# Mutating a minibinder against a DUF3224 domain-containing protein

The target is a DUF3224 domain-containing protein from Actinomycetes.

Target sequence: MGKTATGTMKWEPWQPQPYAVQDGGPVLSRGTVVNHYTGDLVATGALECLVLTEADGTSPFQGLERVTGSLDGRQGSFVFRLDGVVRPGTAEATLTVVPDSGTGDLKGLRGEARYTSGNVGPDGHAEFTFEYELD

Starting binder: SSRETIKRKLEELAELVKELGLPEVRKVIKDPKRFLLAVELKFASIDKDFDKMADRYNSPEHERIIDEMIRIVRRRIEEVRQ

Structure prediction before any mutation:
């Protein structure tokens, strides 16, 4: 029986670190981002991601985020696999719980989440929806 | 350099980036960190918030980089208009 968790996520300031760069081409960067979830998920996420910034600023990214905290009152940790895109002014992502990554009261957690934001600036935040099950 | 001077220069560069467009900026700003700065300026322009960028880039070294980017982008704008 599936459950729905909702809330918001905010990120701490971070800077992409270019690592595979070609003159005039797309820029590959590493990102290390700390995310703060509130609402039905009260947690801190430690995200490591790879970002590709295209010439028009469109920046698809992928990463793994270790999330530690409480989901609907259950304490533990788990890992999201993230696949998303940032554009000037917007962001969206799909997040999937890595199978068997749950610990504590979150053992057996599985599910998929999404977030969207229309404000990716310094005061920005994303709206978050997480559909999940526990074994 | 001063924070307000840096902020003014960032705002100026943001207007030049807006005028030229990021794809053309990419052709003339070859250094990846500088191009990512131009992308950050587009974000700041949409959010109307240059204060955090001014704090982050408040140094003589960044001021030189910003000045050079202004010169390069302005020159390209003139080339495209000819």
């Amino acid at each position: 029986m599936g459950k729905t968790a909702t809330g918001t996520m905010k990120w701490e300031p971070w800077q992409p670190q270019p690592y595979a760069v070609q003159d005039g081409g797309p820029v590959l960067s590493r990102g290390t981002v700390v995310n703060h979830y509130t609402g039905d998920l009260v947690a801190t996420g430690a995200l490591e991601c790879l970002v590709l910034t295209e010439a028009d600023g469109t920046s698809p990214f992928q990463g793994l985020e270790r999330v530690t905290g409480s989901l609907d009152g259950r304490q533990g940790s788990f890992v999201f696999r993230l696949d998303g895109v940032v554009r000037p002014g917007t962001a969206e992502a799909t997040l999937t719980v890595v199978p068997d990554s749950g610990t504590g009261d979150l053992k057996g957690l599985r599910g998929e989440a999404r977030y969207t934001s229309g404000n990716v600036g310094p005061d920005g935040h994303a709206e978050f929806t997480f559909e999940y099950e526990l074994d | 350099s001063s924070r307000e001077t840096i902020k003014r220069k960032l705002e100026e560069l943001a207007e030049l980036v807006k005028e030229l467009g990021l794809p053309e900026v990419r052709k003339v700003i070859k250094d990846p960190k500088r191009f990512l700065l131009a992308v950050e300026l587009k974000f700041a322009s949409i959010d109307k918030d240059f204060d955090k960028m001014a704090d982050r880039y408040n140094s003589p070294e960044h001021e030189r980089i910003i000045d050079e980017m202004i010169r390069i982008v302005r020159r390209r704008i003139e080339e495209v208009r000819q």

All structures and outcomes here are computed, and none is measured.

## 1. F43M

With F43M, the predicted association with the target deteriorates sharply. In the starting binder, F43 on helix 3 lies against target V86, R87, P88 and V120. The mutant cannot be placed reliably, so losing the rigid ring on this largely nonpolar patch seems costly in this background. The starting design stays.

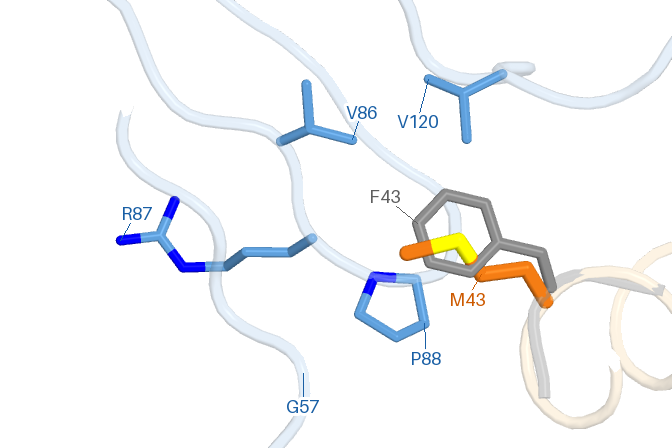
F43M, overlaid on the earlier pose near target V86, R87, P88 and V120, with the old side chain gray, the new one orange and target residues blue. Dashes in these pictures mark polar contacts in a single prediction; the text goes by what most predictions agree on, which may be fewer bonds.

## 2. F43M+I46S

For F43M+I46S, the model expects binding to rise greatly. M43 keeps target V86, P88 and V120, while loop residue 46 lets go of target P88 and G89. On binder helix 4, K48 gains target D123, and D49 gains target G121 and P122. Only I46S separates this mutant from the first, so serine helps when M43 is present, perhaps by letting helix 4 settle. Both mutations carry forward.

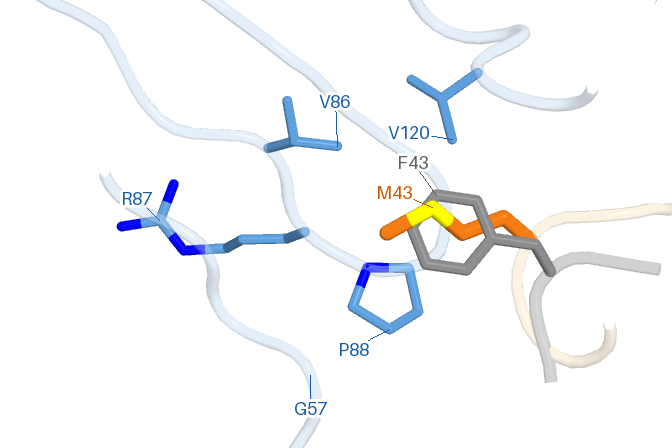
F43M near target V86, R87, P88 and V120.

## 3. L22E+K30Y

L22E+K30Y, compared with the best design so far, produces much looser predicted binding. L22 on helix 2 rests against target D56, and loop residue K30 grazes target D23. The mutant has no dependable bound structure. Glutamate may be repelled by D56, but its effect cannot be separated from the tyrosine's.

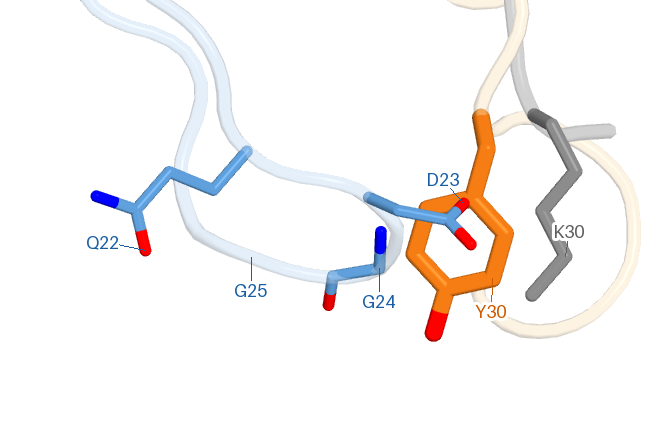
K30Y, overlaid on the earlier pose near target Q22, D23 and G24.

## 4. L22T

L22T weakens the modelled interaction with the target. Threonine hydrogen-bonds to the backbone of target A55 and D56, and binder P23 picks up target A55. These gains apparently do not repay the loss of leucine's larger nonpolar surface against D56.

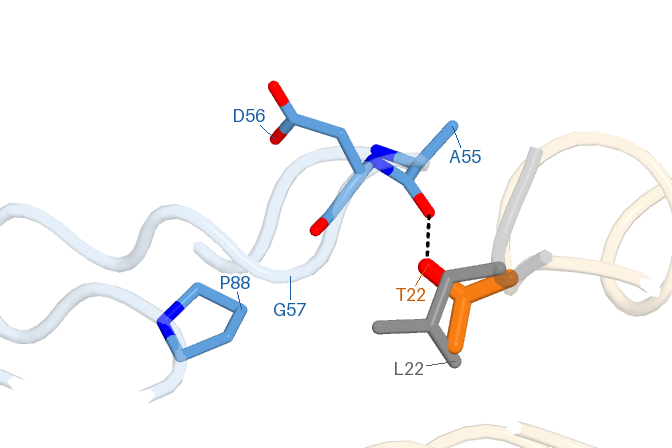
L22T near target A55, D56 and G57.

## 5. L22F+F35I

If the binder carries L22F+F35I, it is predicted to bind far less strongly. Binder L22 and F35, on helices 2 and 3, cover target D56 and A55 respectively. Adding a ring at one position and removing one at the other may spoil that fit, though the mutant's placement is too uncertain to tell.

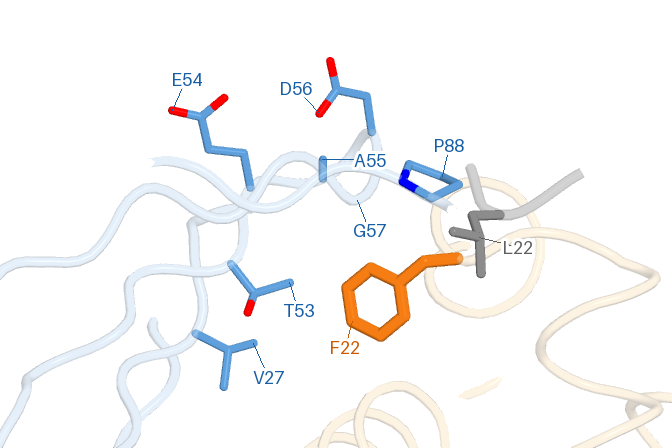
L22F near target A55, D56 and G57.

## 6. K30L+D49L

Judged against the best design so far, the K30L+D49L mutant's predicted hold is looser. L30 contacts target D23 and forms a backbone hydrogen bond with target G24. L49 keeps target P122 but loses G121 and the hydrogen bond to the D123 backbone. Binder K52 also loses its salt bridge to D123, and M43 loses target V86. These losses plausibly outweigh the gains in the loop.

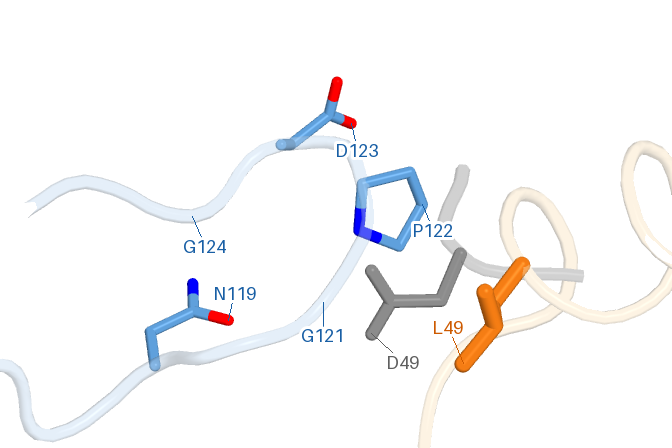
D49L near target G121, P122 and D123.

## 7. E40R

With E40R, the computed association deteriorates severely. E40 on helix 3 leans on target P122, and the mutant finds no convincing arrangement. Arginine is longer and oppositely charged, and either difference could be responsible.

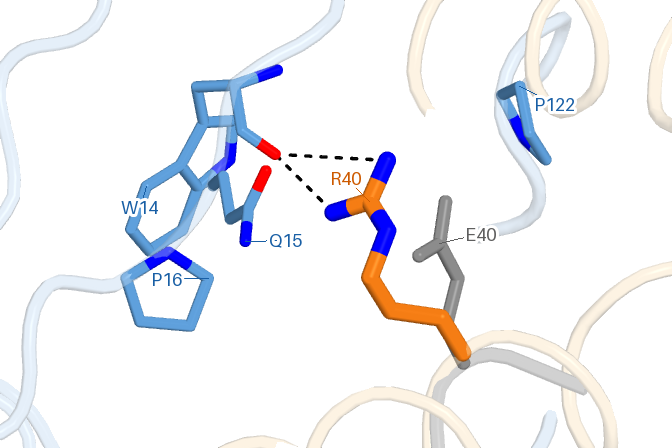
E40R near target W14, Q15, P16 and P122.

## 8. P32Y

For P32Y, the model expects binding to fall steeply. P32, early in helix 3, nestles against target P18, V21 and V27. The mutant's position is unresolved, but this nonpolar cluster probably suits a compact proline better than a bulky tyrosine.

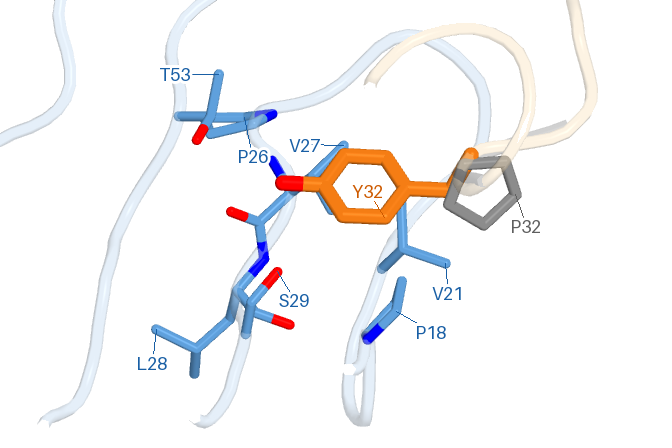
P32Y, overlaid on the earlier pose near target P18, V21 and V27.

## 9. M43I

M43I, set against the best design so far, produces much looser modelled binding. Isoleucine keeps target P88 and V120 but misses V86. Binder K48 loses target D123, while D49 loses target G121 and its bond to the D123 backbone, ending up near that residue's like charge. Binder K52 gains a hydrogen bond to target P122. The shorter, branched side chain may shift how helix 4 sits.

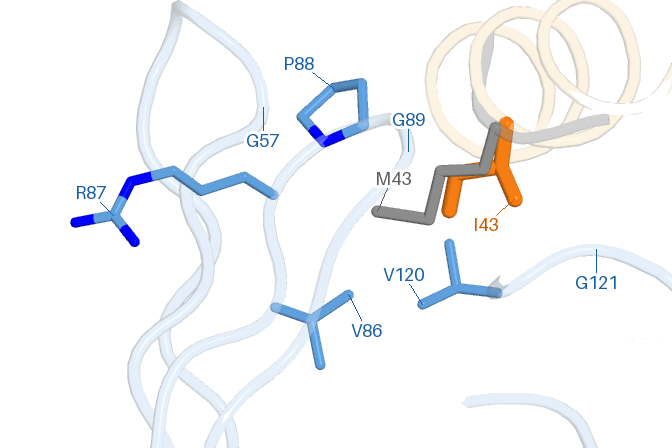
M43I near target V86, P88 and V120.

## 10. L36F+M43Q

The thing to know about L36F+M43Q is that it greatly weakens the predicted interaction. L36 on helix 3 fits among target P16, P18, V27 and T53, and M43 covers target V86, P88 and V120. No trustworthy complex emerges. Phenylalanine may crowd the first patch, glutamine may be too polar for the second, or both.

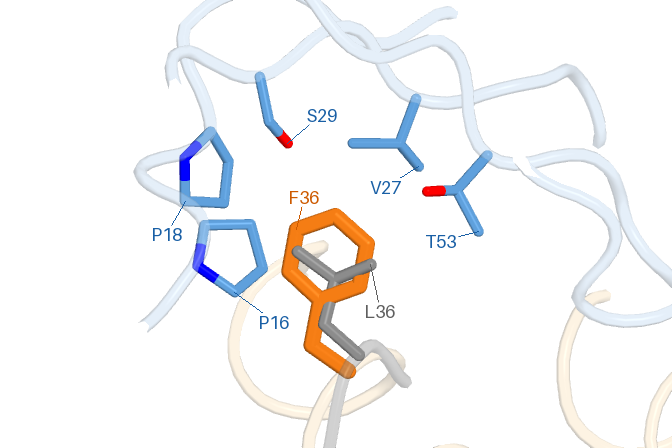
L36F near target P16, P18, V27 and T53.

## 11. R26K+R56F

Given R26K+R56F, the binder is expected to bind far less strongly. R26 on helix 2 touches target G24 and A55 and hydrogen-bonds to the G25 backbone, while R56 on helix 4 meets target Q15. Neither replacement reproduces arginine's flat, hydrogen-bonding tip, which may matter, but the mutant's contacts are uncertain and neither mutation is isolated.

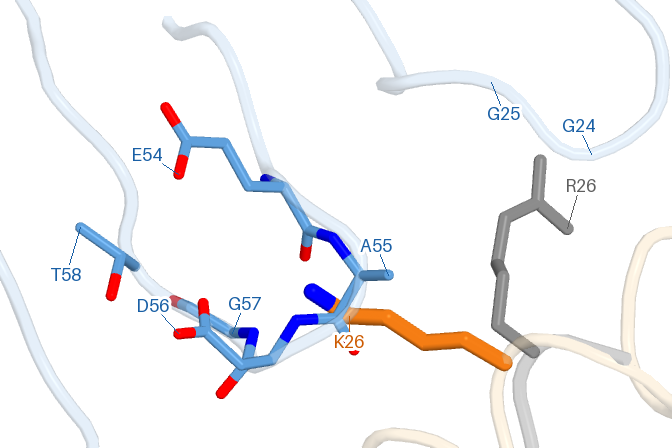
R26K, overlaid on the earlier pose near target G24, G25 and A55.

## 12. R34K

Relative to the best design so far, the R34K mutant's predicted hold is firmer. Neither side chain at this helix 3 position makes lasting contact with the target. Binder M43 now reaches target R87, suggesting an indirect effect whose cause the contacts do not reveal. R34K carries forward alongside F43M+I46S.

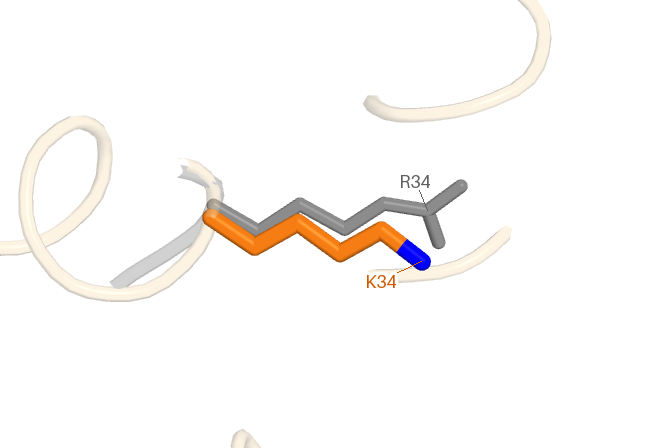
R34K, with no target residue close enough to draw.

## 13. R3K+K48R

With R3K+K48R, the predicted association seems to hold. Position 3 on helix 1 stays out of the interface. R48 adds a salt bridge to target D123, and binder R56 and Y57 gain a contact and a hydrogen bond, respectively, with target Q15. Such polar pairings may do little more than replace interactions with water. Neither mutation is kept.

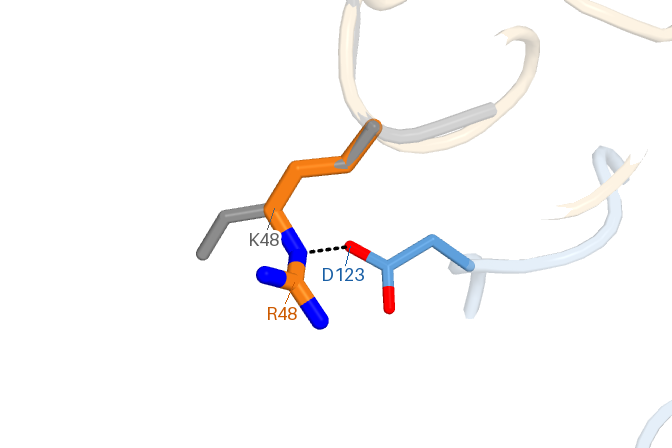
K48R near target D123.

## 14. P23V+R56E

For P23V+R56E, the model expects binding to fall sharply. P23 on helix 2 sits against target D56, whereas valine only brushes target A55. Binder residue 56 trades contact with target P13 for a hydrogen bond to Q15, and M43 loses target R87. Lost packing may explain the drop, with either mutation contributing.

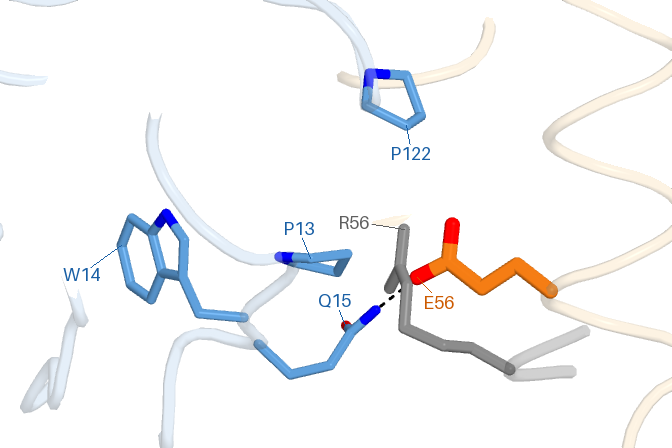
R56E near target P13, W14 and Q15.

## 15. K33R+D49N

K33R+D49N, compared with the best design so far, produces far looser computed binding. Residue 33 on helix 3 still touches target P18. N49 retains target P122 and the bond to the D123 backbone but loses G121. Binder V39, E40 and M43 lose target T53, P122 and R87 respectively, suggesting that these conservative changes together loosen helix 3.

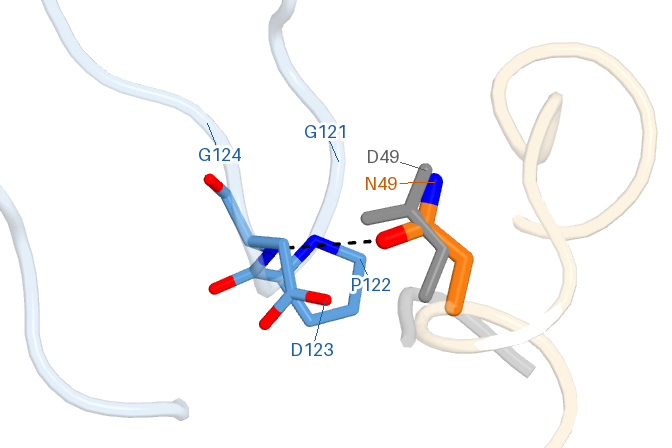
D49N near target G121, P122 and D123.

## 16. K52R

K52R greatly weakens the predicted interaction. On helix 4, arginine keeps lysine's contact with target P122 and salt bridge to D123, and adds a hydrogen bond to the P122 backbone. Binder R56 and Y57 gain interactions with target Q15, but E40 loses target P122 and M43 loses target R87. The larger side chain may be accommodated at the expense of helix 3.

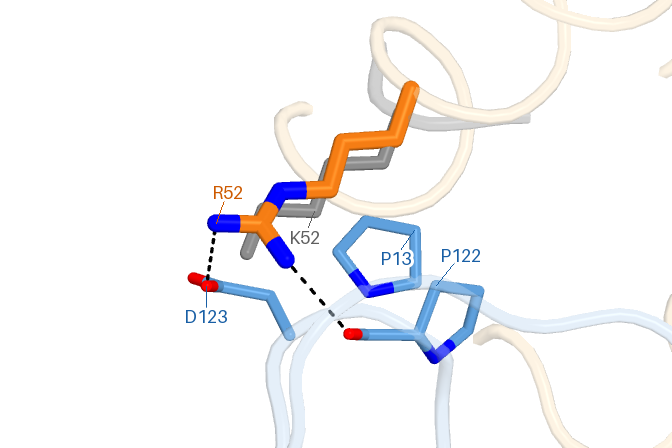
K52R near target P13, P122 and D123.

## 17. P23A+K42F

If the binder takes P23A+K42F, it is predicted to bind much less strongly. P23 contacts target D56, and K42 on helix 3 lies along target P88. The mutant yields no reliable complex, so the cause could be the missing proline ring, the added aromatic bulk, or both.

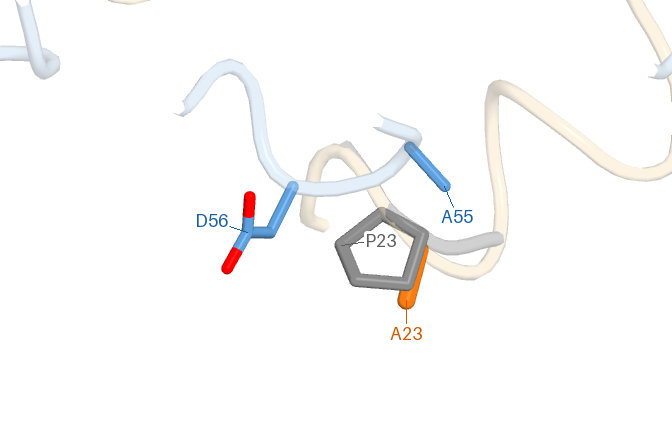
P23A, overlaid on the earlier pose near target A55 and D56.

## The final design and what the target wants

The best design overall carries R34K+F43M+I46S. Its interface is confidently modelled, and its predicted binding is far better than the starting binder's.

Final binder: SSRETIKRKLEELAELVKELGLPEVRKVIKDPKKFLLAVELKMASSDKDFDKMADRYNSPEHERIIDEMIRIVRRRIEEVRQ

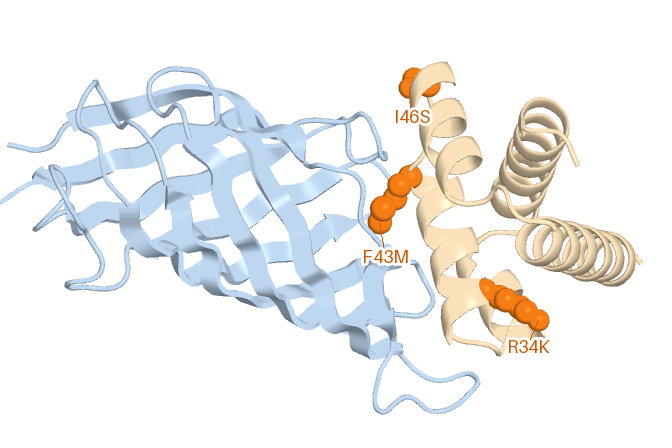
The final complex, with the target pale blue, the binder pale orange and side chains that differ from the start as orange spheres.

The predictions favor a closely fitted nonpolar face on binder helix 3. Compact P32 and aliphatic L36 cover the patch around target P18 and V27, F35 meets target A55, and unbranched M43 spans target V86, R87, P88 and V120. Methionine is favored with serine at 46 but not with the original isoleucine, and lysine at 34 helps from outside the interface.

On helix 2, they favor L22 and P23 against target D56, with R26 bonding to the target G25 backbone. On helix 4, they favor D49 and K52, which engage the backbone and charge of target D123 respectively, while E40 on helix 3 adjoins target P122.

They disfavor tyrosine at binder position 32, threonine at 22, isoleucine at 43, and arginine at 40 or 52. Mutants that add hydrogen bonds while shedding packing repeatedly fare worse, so the predictions favor preserving the fit across the whole interface.